# Shaping an antibody against a clostridial DUF3658 protein

The target is a DUF3658 domain-containing protein from Clostridium, possibly a single domain of it: MDFERYSSLMALWEKLKRENSNIRVYEDNQVKSAHIDYFDDMILCYTCKKFMHSVRIIGEVIGKAESYVSDTFIFWRVTELIRNGKISCRGNLGLMRELEIKKNNR

The starting antibody Fv, numbered sequentially along each chain, is: VH: EVQLVQSGAEVKKPGESLKISCKGSGYNIEDYAMGWVRQMPGEGLEWLGIIWPEEDDTKYSPSFQGQVTISVDKSINTAYLHWSSLKASDTAMYFCARADGDALTGGGYYGYLGPWGQGTLVTVSS VL: EIQMTQSPSTLSASVGDRVTITCRASQSIISHLAWYQQKPGKAPKLLIYKASNLASGVPSRFSASGSGTEFTLTISGLQPDDFATYYCQQYFSTSWAFGQGTKVEIK

Predicted starting complex, target first:
């Protein structure tokens, strides 16, 4: 996915964040409302203390989640966890294929 | 006080090897990425490359790939910039700088530069 | 690769003046931009990080703004100590890039 398309999606999700809007997820055979950070604990669960390609963590989250969730949404949440100091990164913040992440050592 | 102290000025001839150093004090260099920056006489700042000392990984600017080697000796808290064969065009001031991160830039390996070393002037002439 | 363009290249000003330096990125870098001050023979000094945040110990006459592709550094009430060269730097990507620099000279 190129950065221009990702930037458009990011703008939409930043709007949801500002409005404190919920998202819809599927859990326990039913559709539920959840906060936009619903997947963050799962992301952190799969993030190691060594740098790994972000796409590998994103793939684990998507593969283990009960509900459908796009890779671009999970990538945006990864960048939010980076912004909040939970995850360290290197590479390119706009390109998930060029971003490596690890749990923050500090 | 966090400081980066670089080795002294060097005068060399084309074809000679050179290794300049950047010693960290007041912090453990394993905790932060470190960048190397070149400034040719009368010119601006150029990024050479970055090292992640904990991972012992490096990334070079395409313009410098294959021309220099960045390394670290964690046991003495020191980073190095190494030429196997100097050219007259390598004449410049070379800075090391600690890469810092904040909550918006993703922790301590990625971001803006500070503190900086004092610089090492390398002069390469026949 | 992200290119950074600074303007002007040189700026002549007097003590007390308000000066503005601009920096433009070739693509959005959101707010991942820093500003540095450098005097001849010295290492650069961090002034601004995160596009608008003053680094520790930097006088309040320095300010900065911008996001996306357009960024400015402003010095309100220029002092003798402020005659130097100023650089912007993007850190949105690990392939960092600096602007060409702006030399602020005494008029």
């Amino acid at each position: 996915m190129d950065f221009e398309r990702y930037s458009s999606l990011m703008a939409l999700w930043e709007k949801l964040k500002r409005e404190n809007s919920n998202i819809r997820v599927y859990e326990d055979n039913q559709v539920k409302s959840a906060h936009i950070d619903y997947f963050d604990d799962m992301i952190l669960c799969y993030t190691c203390k060594k740098f790994m390609h972000s796409v590998r963590i994103i793939g684990e989250v998507i593969g283990k989640a009960e509900s459908y969730v796009s890779d671009t949404f999970i990538f945006w949440r990864v960048t939010e966890l980076i912004r909040n100091g939970k995850i360290s990164c290197r590479g390119n913040l706009g390109l998930m294929r060029e971003l490596e992440i690890k749990k923050n050592n500090r | 006080e966090v400081q980066l102290v670089q080795s002294g000025a060097e005068v060399k001839k084309p074809g000679e090897s050179l290794k300049i150093s950047c010693k960290g004090s007041g912090y453990n260099i394993e905790d932060y990425a470190m960048g190397w920056v070149r400034q040719m006489p009368g010119e601006g700042l150029e990024w050479l490359g970055i090292i992640w000392p904990e991972e012992d990984d490096t990334k070079y600017s395409p313009s410098f790939q294959g021309q220099v080697t960045i390394s670290v000796d964690k046991s003495i808290n020191t980073a190095y910039l190494h030429w196997s064969s100097l050219k007259a065009s390598d004449t410049a001031m070379y800075f090391c700088a600690r890469a810092d991160g904040d909550a918006l830039t993703g922790g301590g390996y990625y971001g803006y530069l500070g503190p900086w070393g004092q610089g090492t002037l390398v002069t390469v002439s026949s | 690769e992200i290119q950074m363009t600074q303007s002007p290249s040189t700026l002549s000003a007097s003590v007390g003046d308000r000066v503005t330096i601009t920096c433009r990125a070739s693509q959005s870098i959101i707010s991942h931009l820093a500003w540095y001050q450098q005097k001849p023979g010295k290492a650069p000094k961090l002034l601004i990080y995160k596009a608008s945040n003053l680094a520790s110990g930097v006088p309040s006459r320095f300010s900065a703004s911008g996001s996306g592709t357009e960024f400015t550094l402003t010095i309100s009430g220029l002092q003798p100590d402020d005659f130097a060269t100023y650089y912007c730097q993007q850190y949105f990507s690990t392939s960092w890039a600096f602007g060409q620099g702006t030399k602020v000279e005494i008029k």

All structures and effects on binding here come from computer modelling rather than measurement.

## Mutant 1

Problem: What happens with isoleucine in place of heavy-chain Glu55, asparagine in place of heavy-chain Tyr110 and asparagine in place of light-chain Phe92?

Solution: The combination is predicted to be damaging. No reliable complex emerges. In the parent, Glu55 forms a salt bridge with target Lys102, and both aromatic rings rest against target Leu93. Losing a charge pair and two broad surfaces probably costs too much.

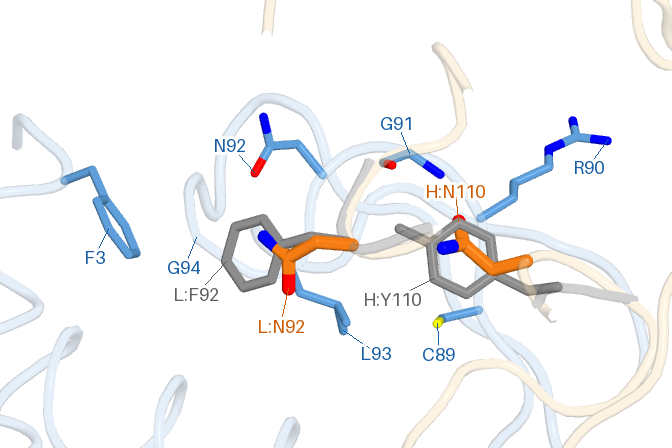
Light-chain Asn92 and heavy-chain Asn110 are overlaid on the parent's pose near target Phe3, Arg90 and Leu93, with old side chains gray, new ones orange and the target blue. The close-ups each come from a single predicted structure, whose polar contacts are dashed; the text follows the consensus of the predictions, so the two can differ.

## Mutant 2

Problem: How does the heavy chain fare with glutamate in place of Asp57 (CDR-H2) and tryptophan in place of Tyr109 (CDR-H3)?

Solution: Both together are predicted to be tolerated, with no clear gain, so the parent stays. Glutamate keeps the salt bridge to target Arg90. The tryptophan trades tyrosine's contacts with target Phe51 and Lys102 for Cys89 and Arg90, perhaps an even exchange.

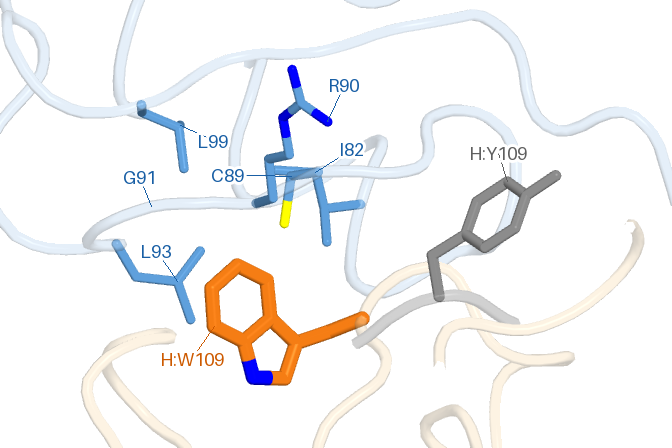
Heavy-chain Trp109 is shown near target Cys89 and Arg90.

## Mutant 3

Problem: What follows from threonine in place of Glu55, arginine in place of Gly108 and aspartate in place of Tyr109, all heavy-chain?

Solution: These mutations are predicted to be severely damaging. The binding geometry becomes uncertain. Glu55 and Tyr109 both meet target Phe51 and Lys102 in the parent, so replacing both may strip that patch of support.

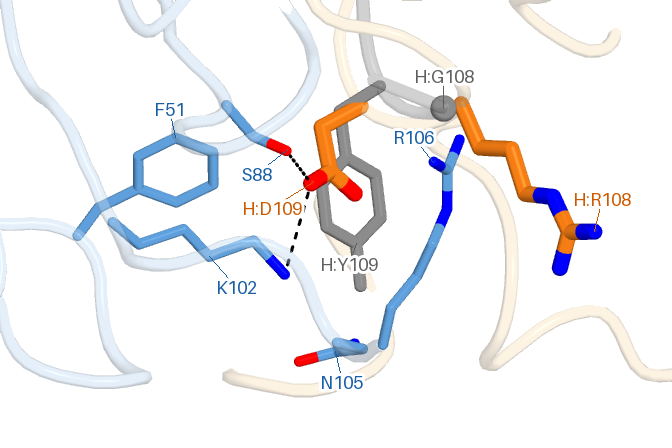
Heavy-chain Asp109 and Arg108 are shown with target Phe51, Lys102 and Arg106.

## Mutant 4

Problem: Within CDR-H3, what comes of aspartate in place of heavy-chain Leu104 and isoleucine in place of Tyr109?

Solution: The pair is predicted to be tolerated but brings no benefit, and is not kept. Neither residue at 104 engages the target consistently. Isoleucine still lies against target Phe51 but loses tyrosine's hydrogen bond to Lys102, which therefore seems dispensable.

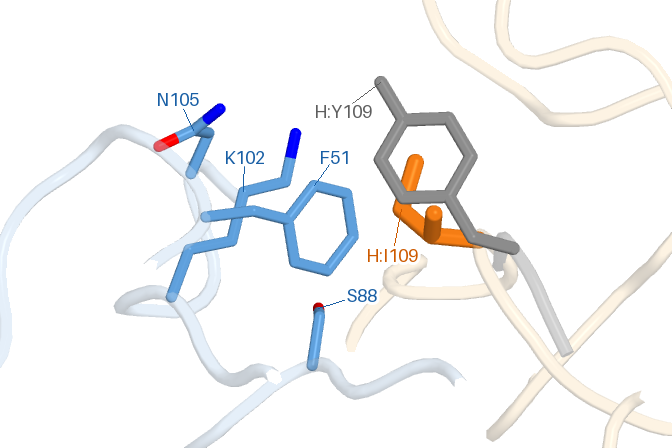
Heavy-chain Ile109 is shown near target Phe51 and Lys102.

## Mutant 5

Problem: What is the effect of leucine in place of heavy-chain Gly106, with valine in place of light-chain Phe92 and proline in place of light-chain Thr94?

Solution: The effect is predicted to be strongly damaging. The model cannot place the antibody reliably. In the parent, these CDR-L3 residues make backbone hydrogen bonds with target Leu93 and Gly91, respectively. Proline has no amide hydrogen and could disrupt that pairing, while valine offers less surface than phenylalanine.

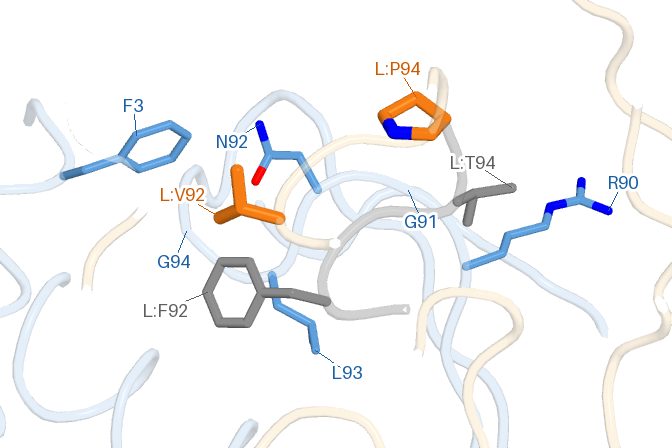
Light-chain Val92 and Pro94 are shown with target Phe3, Gly91 and Leu93.

## Mutant 6

Problem: How do proline in place of Asp57, methionine in place of Gly107 and valine in place of Tyr109 affect the heavy chain?

Solution: This set is predicted to be very damaging. No trustworthy arrangement is found. Proline removes the charge facing target Arg90 and restricts the backbone, while methionine adds bulk where glycine only grazes target Ser88, Asn104 and Arg106. Either could contribute.

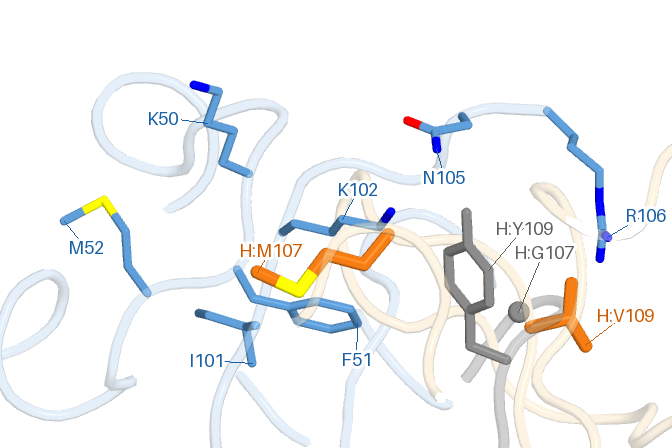
Heavy-chain Val109 and Met107 are overlaid on the parent's pose near target Phe51, Lys102 and Arg106.

## Mutant 7

Problem: What does the light chain make of glycine in place of Ser28 (CDR-L1) and aspartate in place of Thr94 (CDR-L3)?

Solution: The two are predicted to be advantageous, and this mutant becomes the parent. Aspartate keeps threonine's hydrogen bonds to the backbone of target Gly91 and fits against it more closely, while light-chain Ser93 gains contact with target Asn92. Glycine largely gives up contact with target Phe3, so the snugger CDR-L3 is the likelier cause.

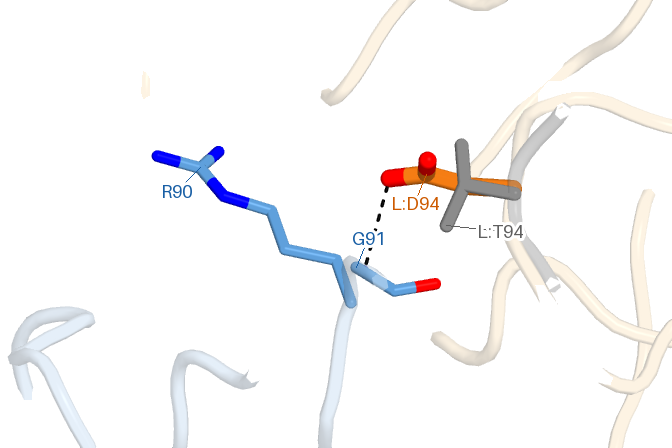
Light-chain Asp94 is shown beside target Arg90 and Gly91.

## Mutant 8

Problem: What results from aspartate in place of heavy-chain Glu55, tryptophan in place of heavy-chain Tyr109 and glutamate in place of light-chain Asp94?

Solution: Although every residue keeps its chemical class, the result is predicted to be highly damaging. The complex is left unresolved. Since Trp109 was tolerated earlier, suspicion falls on the acids, whose altered lengths may spoil their reach to target Lys102 and Gly91.

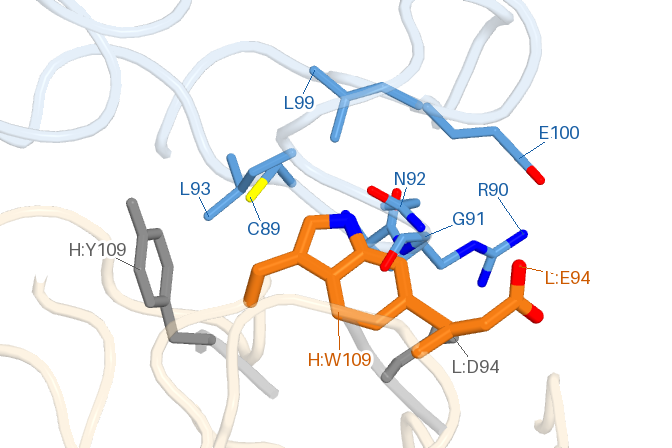
Heavy-chain Trp109 and light-chain Glu94 are overlaid on the parent's pose near target Cys89, Arg90 and Gly91.

## Mutant 9

Problem: What about histidine in place of heavy-chain Tyr32 (CDR-H1) and aspartate in place of light-chain Ser93?

Solution: This pair is predicted to be markedly damaging. No dependable pose results. Tyr32 has no persistent target contact in this parent, whereas Ser93 lies against target Asn92. A second acid beside light-chain Asp94 might unsettle the loop.

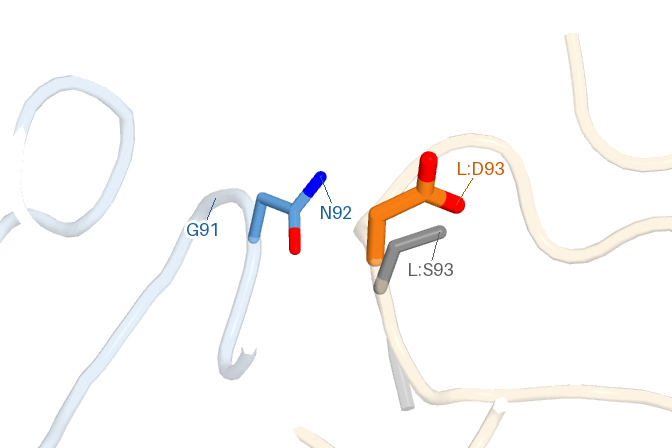
Light-chain Asp93 is shown with target Gly91 and Asn92.

## Mutant 10

Problem: How does the antibody respond to methionine in place of heavy-chain Glu55, aspartate in place of heavy-chain Gly107 and tyrosine in place of light-chain Ser93?

Solution: Together they are predicted to be severely damaging. The placement is again unreliable. Methionine cannot form the salt bridge to target Lys102, and the larger residues at 107 and 93 may crowd target Asn104 and Asn92, respectively.

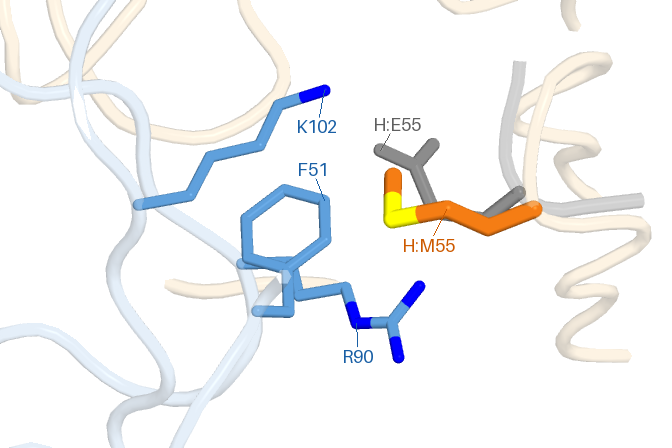
Heavy-chain Met55 is overlaid on the parent's pose near target Phe51 and Lys102.

## Mutant 11

Problem: What happens with histidine in place of heavy-chain Gly107, methionine in place of heavy-chain Tyr109 and threonine in place of light-chain Asp94?

Solution: The mutant is predicted to be strongly damaging. Threonine keeps its hydrogen bonds to target Gly91 but loses the closer fit. Histidine only brushes target Asn104 and Arg106, and Met109 loses target Ser88 but gains a backbone hydrogen bond with Cys89. These modest changes do not explain so large a drop.

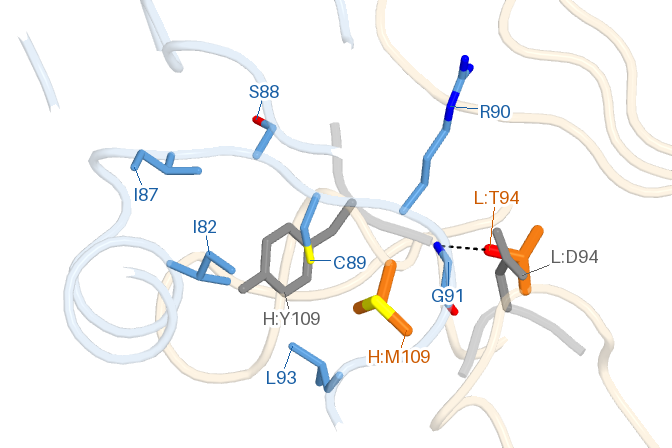
Heavy-chain Met109 and light-chain Thr94 are shown with target Ser88, Cys89 and Gly91.

## Mutant 12

Problem: What follows from asparagine in place of heavy-chain Asp57, serine in place of heavy-chain Gly107 and phenylalanine in place of light-chain Ile30?

Solution: The trio is predicted to be very damaging. Without a credible complex, the cause is unclear. Asparagine gives up the charge pair with target Arg90, serine limits glycine's backbone freedom, and phenylalanine enlarges the side chain facing target Met10.

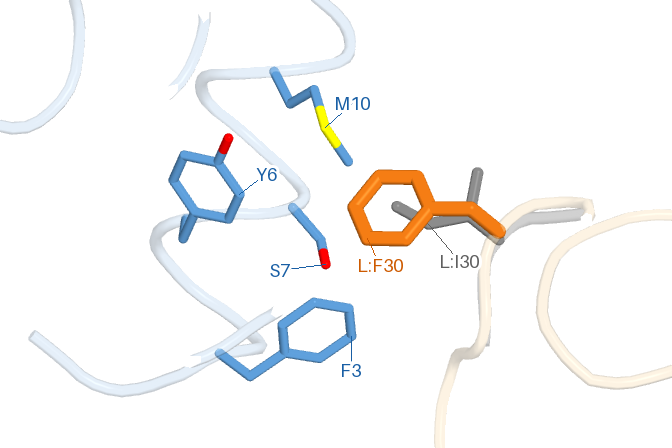
Light-chain Phe30 is overlaid on the parent's pose near target Phe3, Tyr6 and Met10.

## Mutant 13

Problem: Across the light-chain loops, what comes of tyrosine in place of His32, glutamate in place of Lys50 and methionine in place of Phe92?

Solution: These mutations are predicted to be strongly advantageous, and all pass to the new parent. Lys50 had no lasting contact, but glutamate forms a salt bridge with target Arg83, plausibly turning repulsion into attraction. Tyr32 keeps contact with target Leu93. Flexible Met92 preserves phenylalanine's contacts and adds target Asn92, which light-chain Ser93 largely releases. Light-chain Ile30 also reaches target Phe3 and Tyr6. The credit cannot be divided among the three.

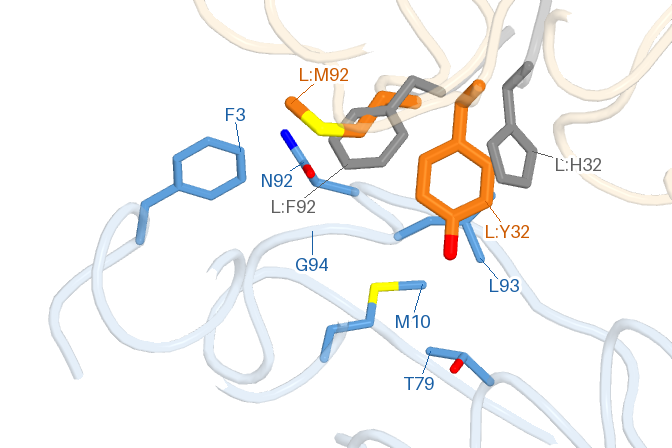
Light-chain Met92 and Tyr32 are shown with target Phe3, Asn92 and Leu93.

## Mutant 14

Problem: What is the effect of phenylalanine in place of heavy-chain Glu55, histidine in place of heavy-chain Thr105 and histidine in place of light-chain Ser93?

Solution: The effect is predicted to be highly damaging. Phe55 touches target Phe51 and Lys102 but cannot make the salt bridge. His93 meets target Asn92, while His105 only skims target Arg83. The antibody shifts, separating heavy-chain Trp52 from target Phe51 and breaking heavy-chain Glu54's hydrogen bond to target Asn105. Packing apparently does not replace the charge.

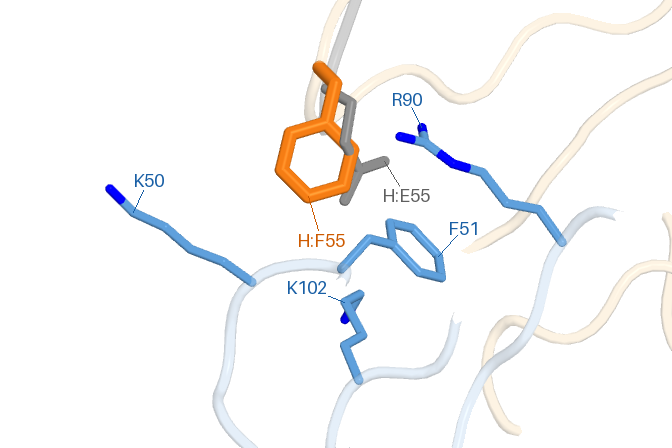
Heavy-chain Phe55 is shown near target Phe51 and Lys102.

## Mutant 15

Problem: How do isoleucine in place of heavy-chain Tyr32, valine in place of heavy-chain Gly107 and serine in place of light-chain Met92 fare?

Solution: They are predicted to be damaging. Ile32 loses tyrosine's contact with target Arg106. Serine keeps the backbone bond to target Leu93 and hydrogen bonds to Asn92, but forfeits packing against Phe3, Leu93 and Gly94. Valine's closer contact with target Gly85 seems insufficient compensation.

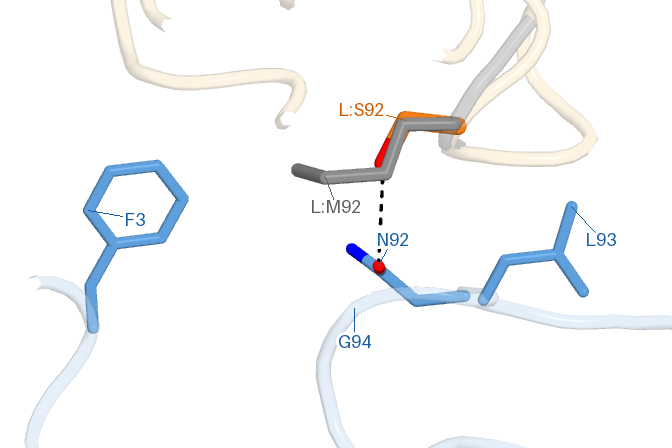
Light-chain Ser92 is shown with target Phe3, Asn92 and Leu93.

## Mutant 16

Problem: What results from alanine in place of heavy-chain Thr58, serine in place of heavy-chain Asp100 and tyrosine in place of light-chain Ile30?

Solution: This combination is predicted to be advantageous and becomes the parent. Tyr30 covers target Phe3, Tyr6 and Met10, as isoleucine did, and adds Ser7 and Gly94, although light-chain Met92 leaves Phe3. Heavy-chain Asp31 gains a salt bridge with target Arg106. The broad ring is the likeliest contributor, but positions 58 and 100, which make no regular target contact, could act indirectly.

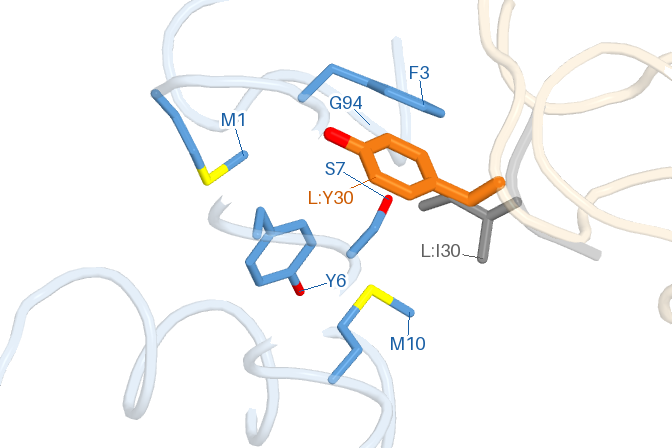
Light-chain Tyr30 is shown with target Phe3, Tyr6, Ser7 and Met10.

## Mutant 17

Problem: What happens to the heavy chain with serine in place of Asp31, phenylalanine in place of Asp57 and proline in place of Gly108?

Solution: The set is predicted to be tolerated, without improving on the parent, which stays. Salt bridges to target Arg106 and Arg90 disappear. However, Phe57 lies against Arg90, and Ser31, Pro108 and heavy-chain Tyr32 gather around Arg106. Packing along these arginines may offset the lost charges.

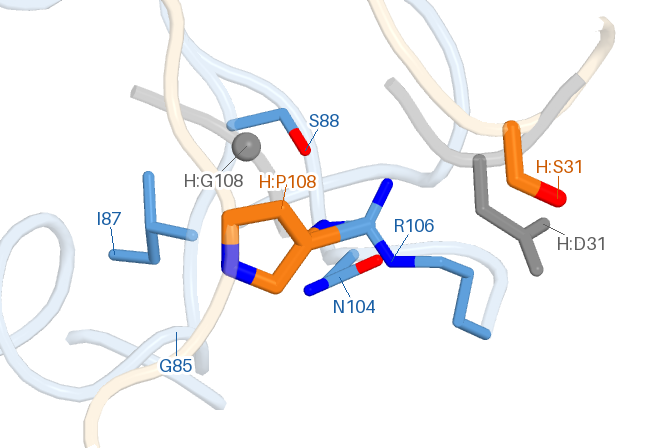
Heavy-chain Pro108 and Ser31 are shown near target Asn104 and Arg106.

## Mutant 18

Problem: What about tryptophan in place of Asp31, leucine in place of Gly108 and glutamate in place of Tyr109, all heavy-chain?

Solution: These are predicted to be tolerated, an even trade that leaves the parent unchanged. The salt bridge to target Arg106 gives way to packing by Trp31 and heavy-chain Tyr32. Leu108 reaches target Gly85, perhaps balancing Glu109's looser contact with target Ile82.

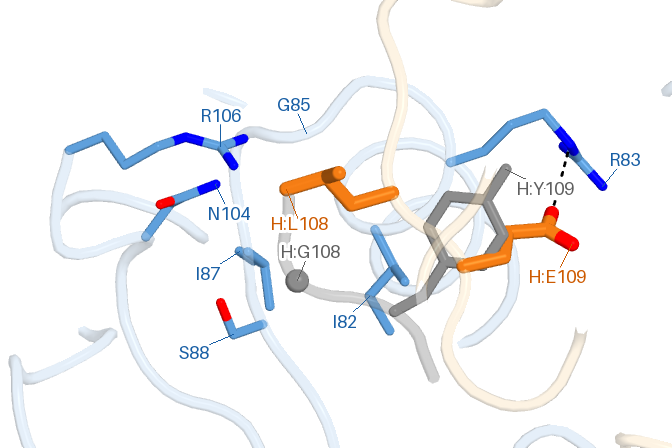
Heavy-chain Glu109 and Leu108 are shown with target Ile82, Arg83 and Gly85.

## What this target wants

The best design is mutant 16, which also carries the mutations of mutants 7 and 13. Its modelled interface is confident, and its predicted binding is far better than at the start.

Its sequence is: VH: EVQLVQSGAEVKKPGESLKISCKGSGYNIEDYAMGWVRQMPGEGLEWLGIIWPEEDDAKYSPSFQGQVTISVDKSINTAYLHWSSLKASDTAMYFCARASGDALTGGGYYGYLGPWGQGTLVTVSS VL: EIQMTQSPSTLSASVGDRVTITCRASQGIYSYLAWYQQKPGKAPKLLIYEASNLASGVPSRFSASGSGTEFTLTISGLQPDDFATYYCQQYMSDSWAFGQGTKVEIK

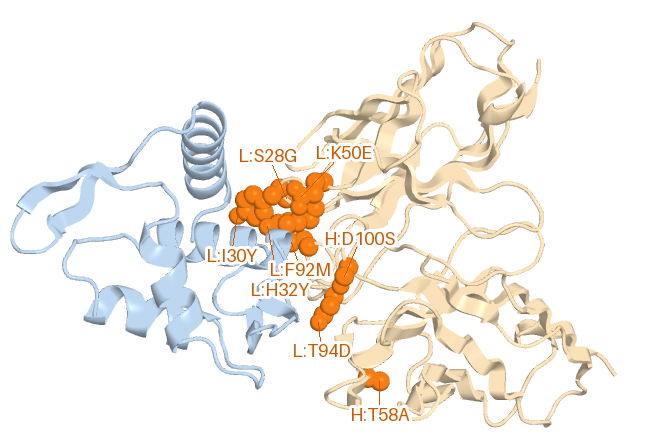
The final complex shows the target in pale blue, the antibody in pale orange and the changed side chains as orange spheres.

The predictions favor acids facing the target's basic residues: heavy-chain Glu54 and Glu55 at Lys102, and light-chain Glu50 at Arg83. Heavy-chain Asp57 and Asp31 pair with target Arg90 and Arg106, though aromatic packing can apparently substitute there.

They also favor substantial hydrophobic or aromatic side chains around target Leu93, supplied by heavy-chain Tyr110 and light-chain Tyr32 and Met92, with light-chain Tyr30 across the target's first helix. CDR-L3 should keep its backbone bonds to target Gly91 and Leu93, preferably with aspartate at 94. Heavy-chain position 109 accepts varied chemistry.

The predictions argue against small residues at light-chain 92 and against replacing light-chain Ser93, heavy-chain Glu55 or heavy-chain Gly107, whose backbone bonds to target Asn104 in the final model. Every such mutant is predicted to be damaging, but each carries other mutations too, so these preferences remain inferences.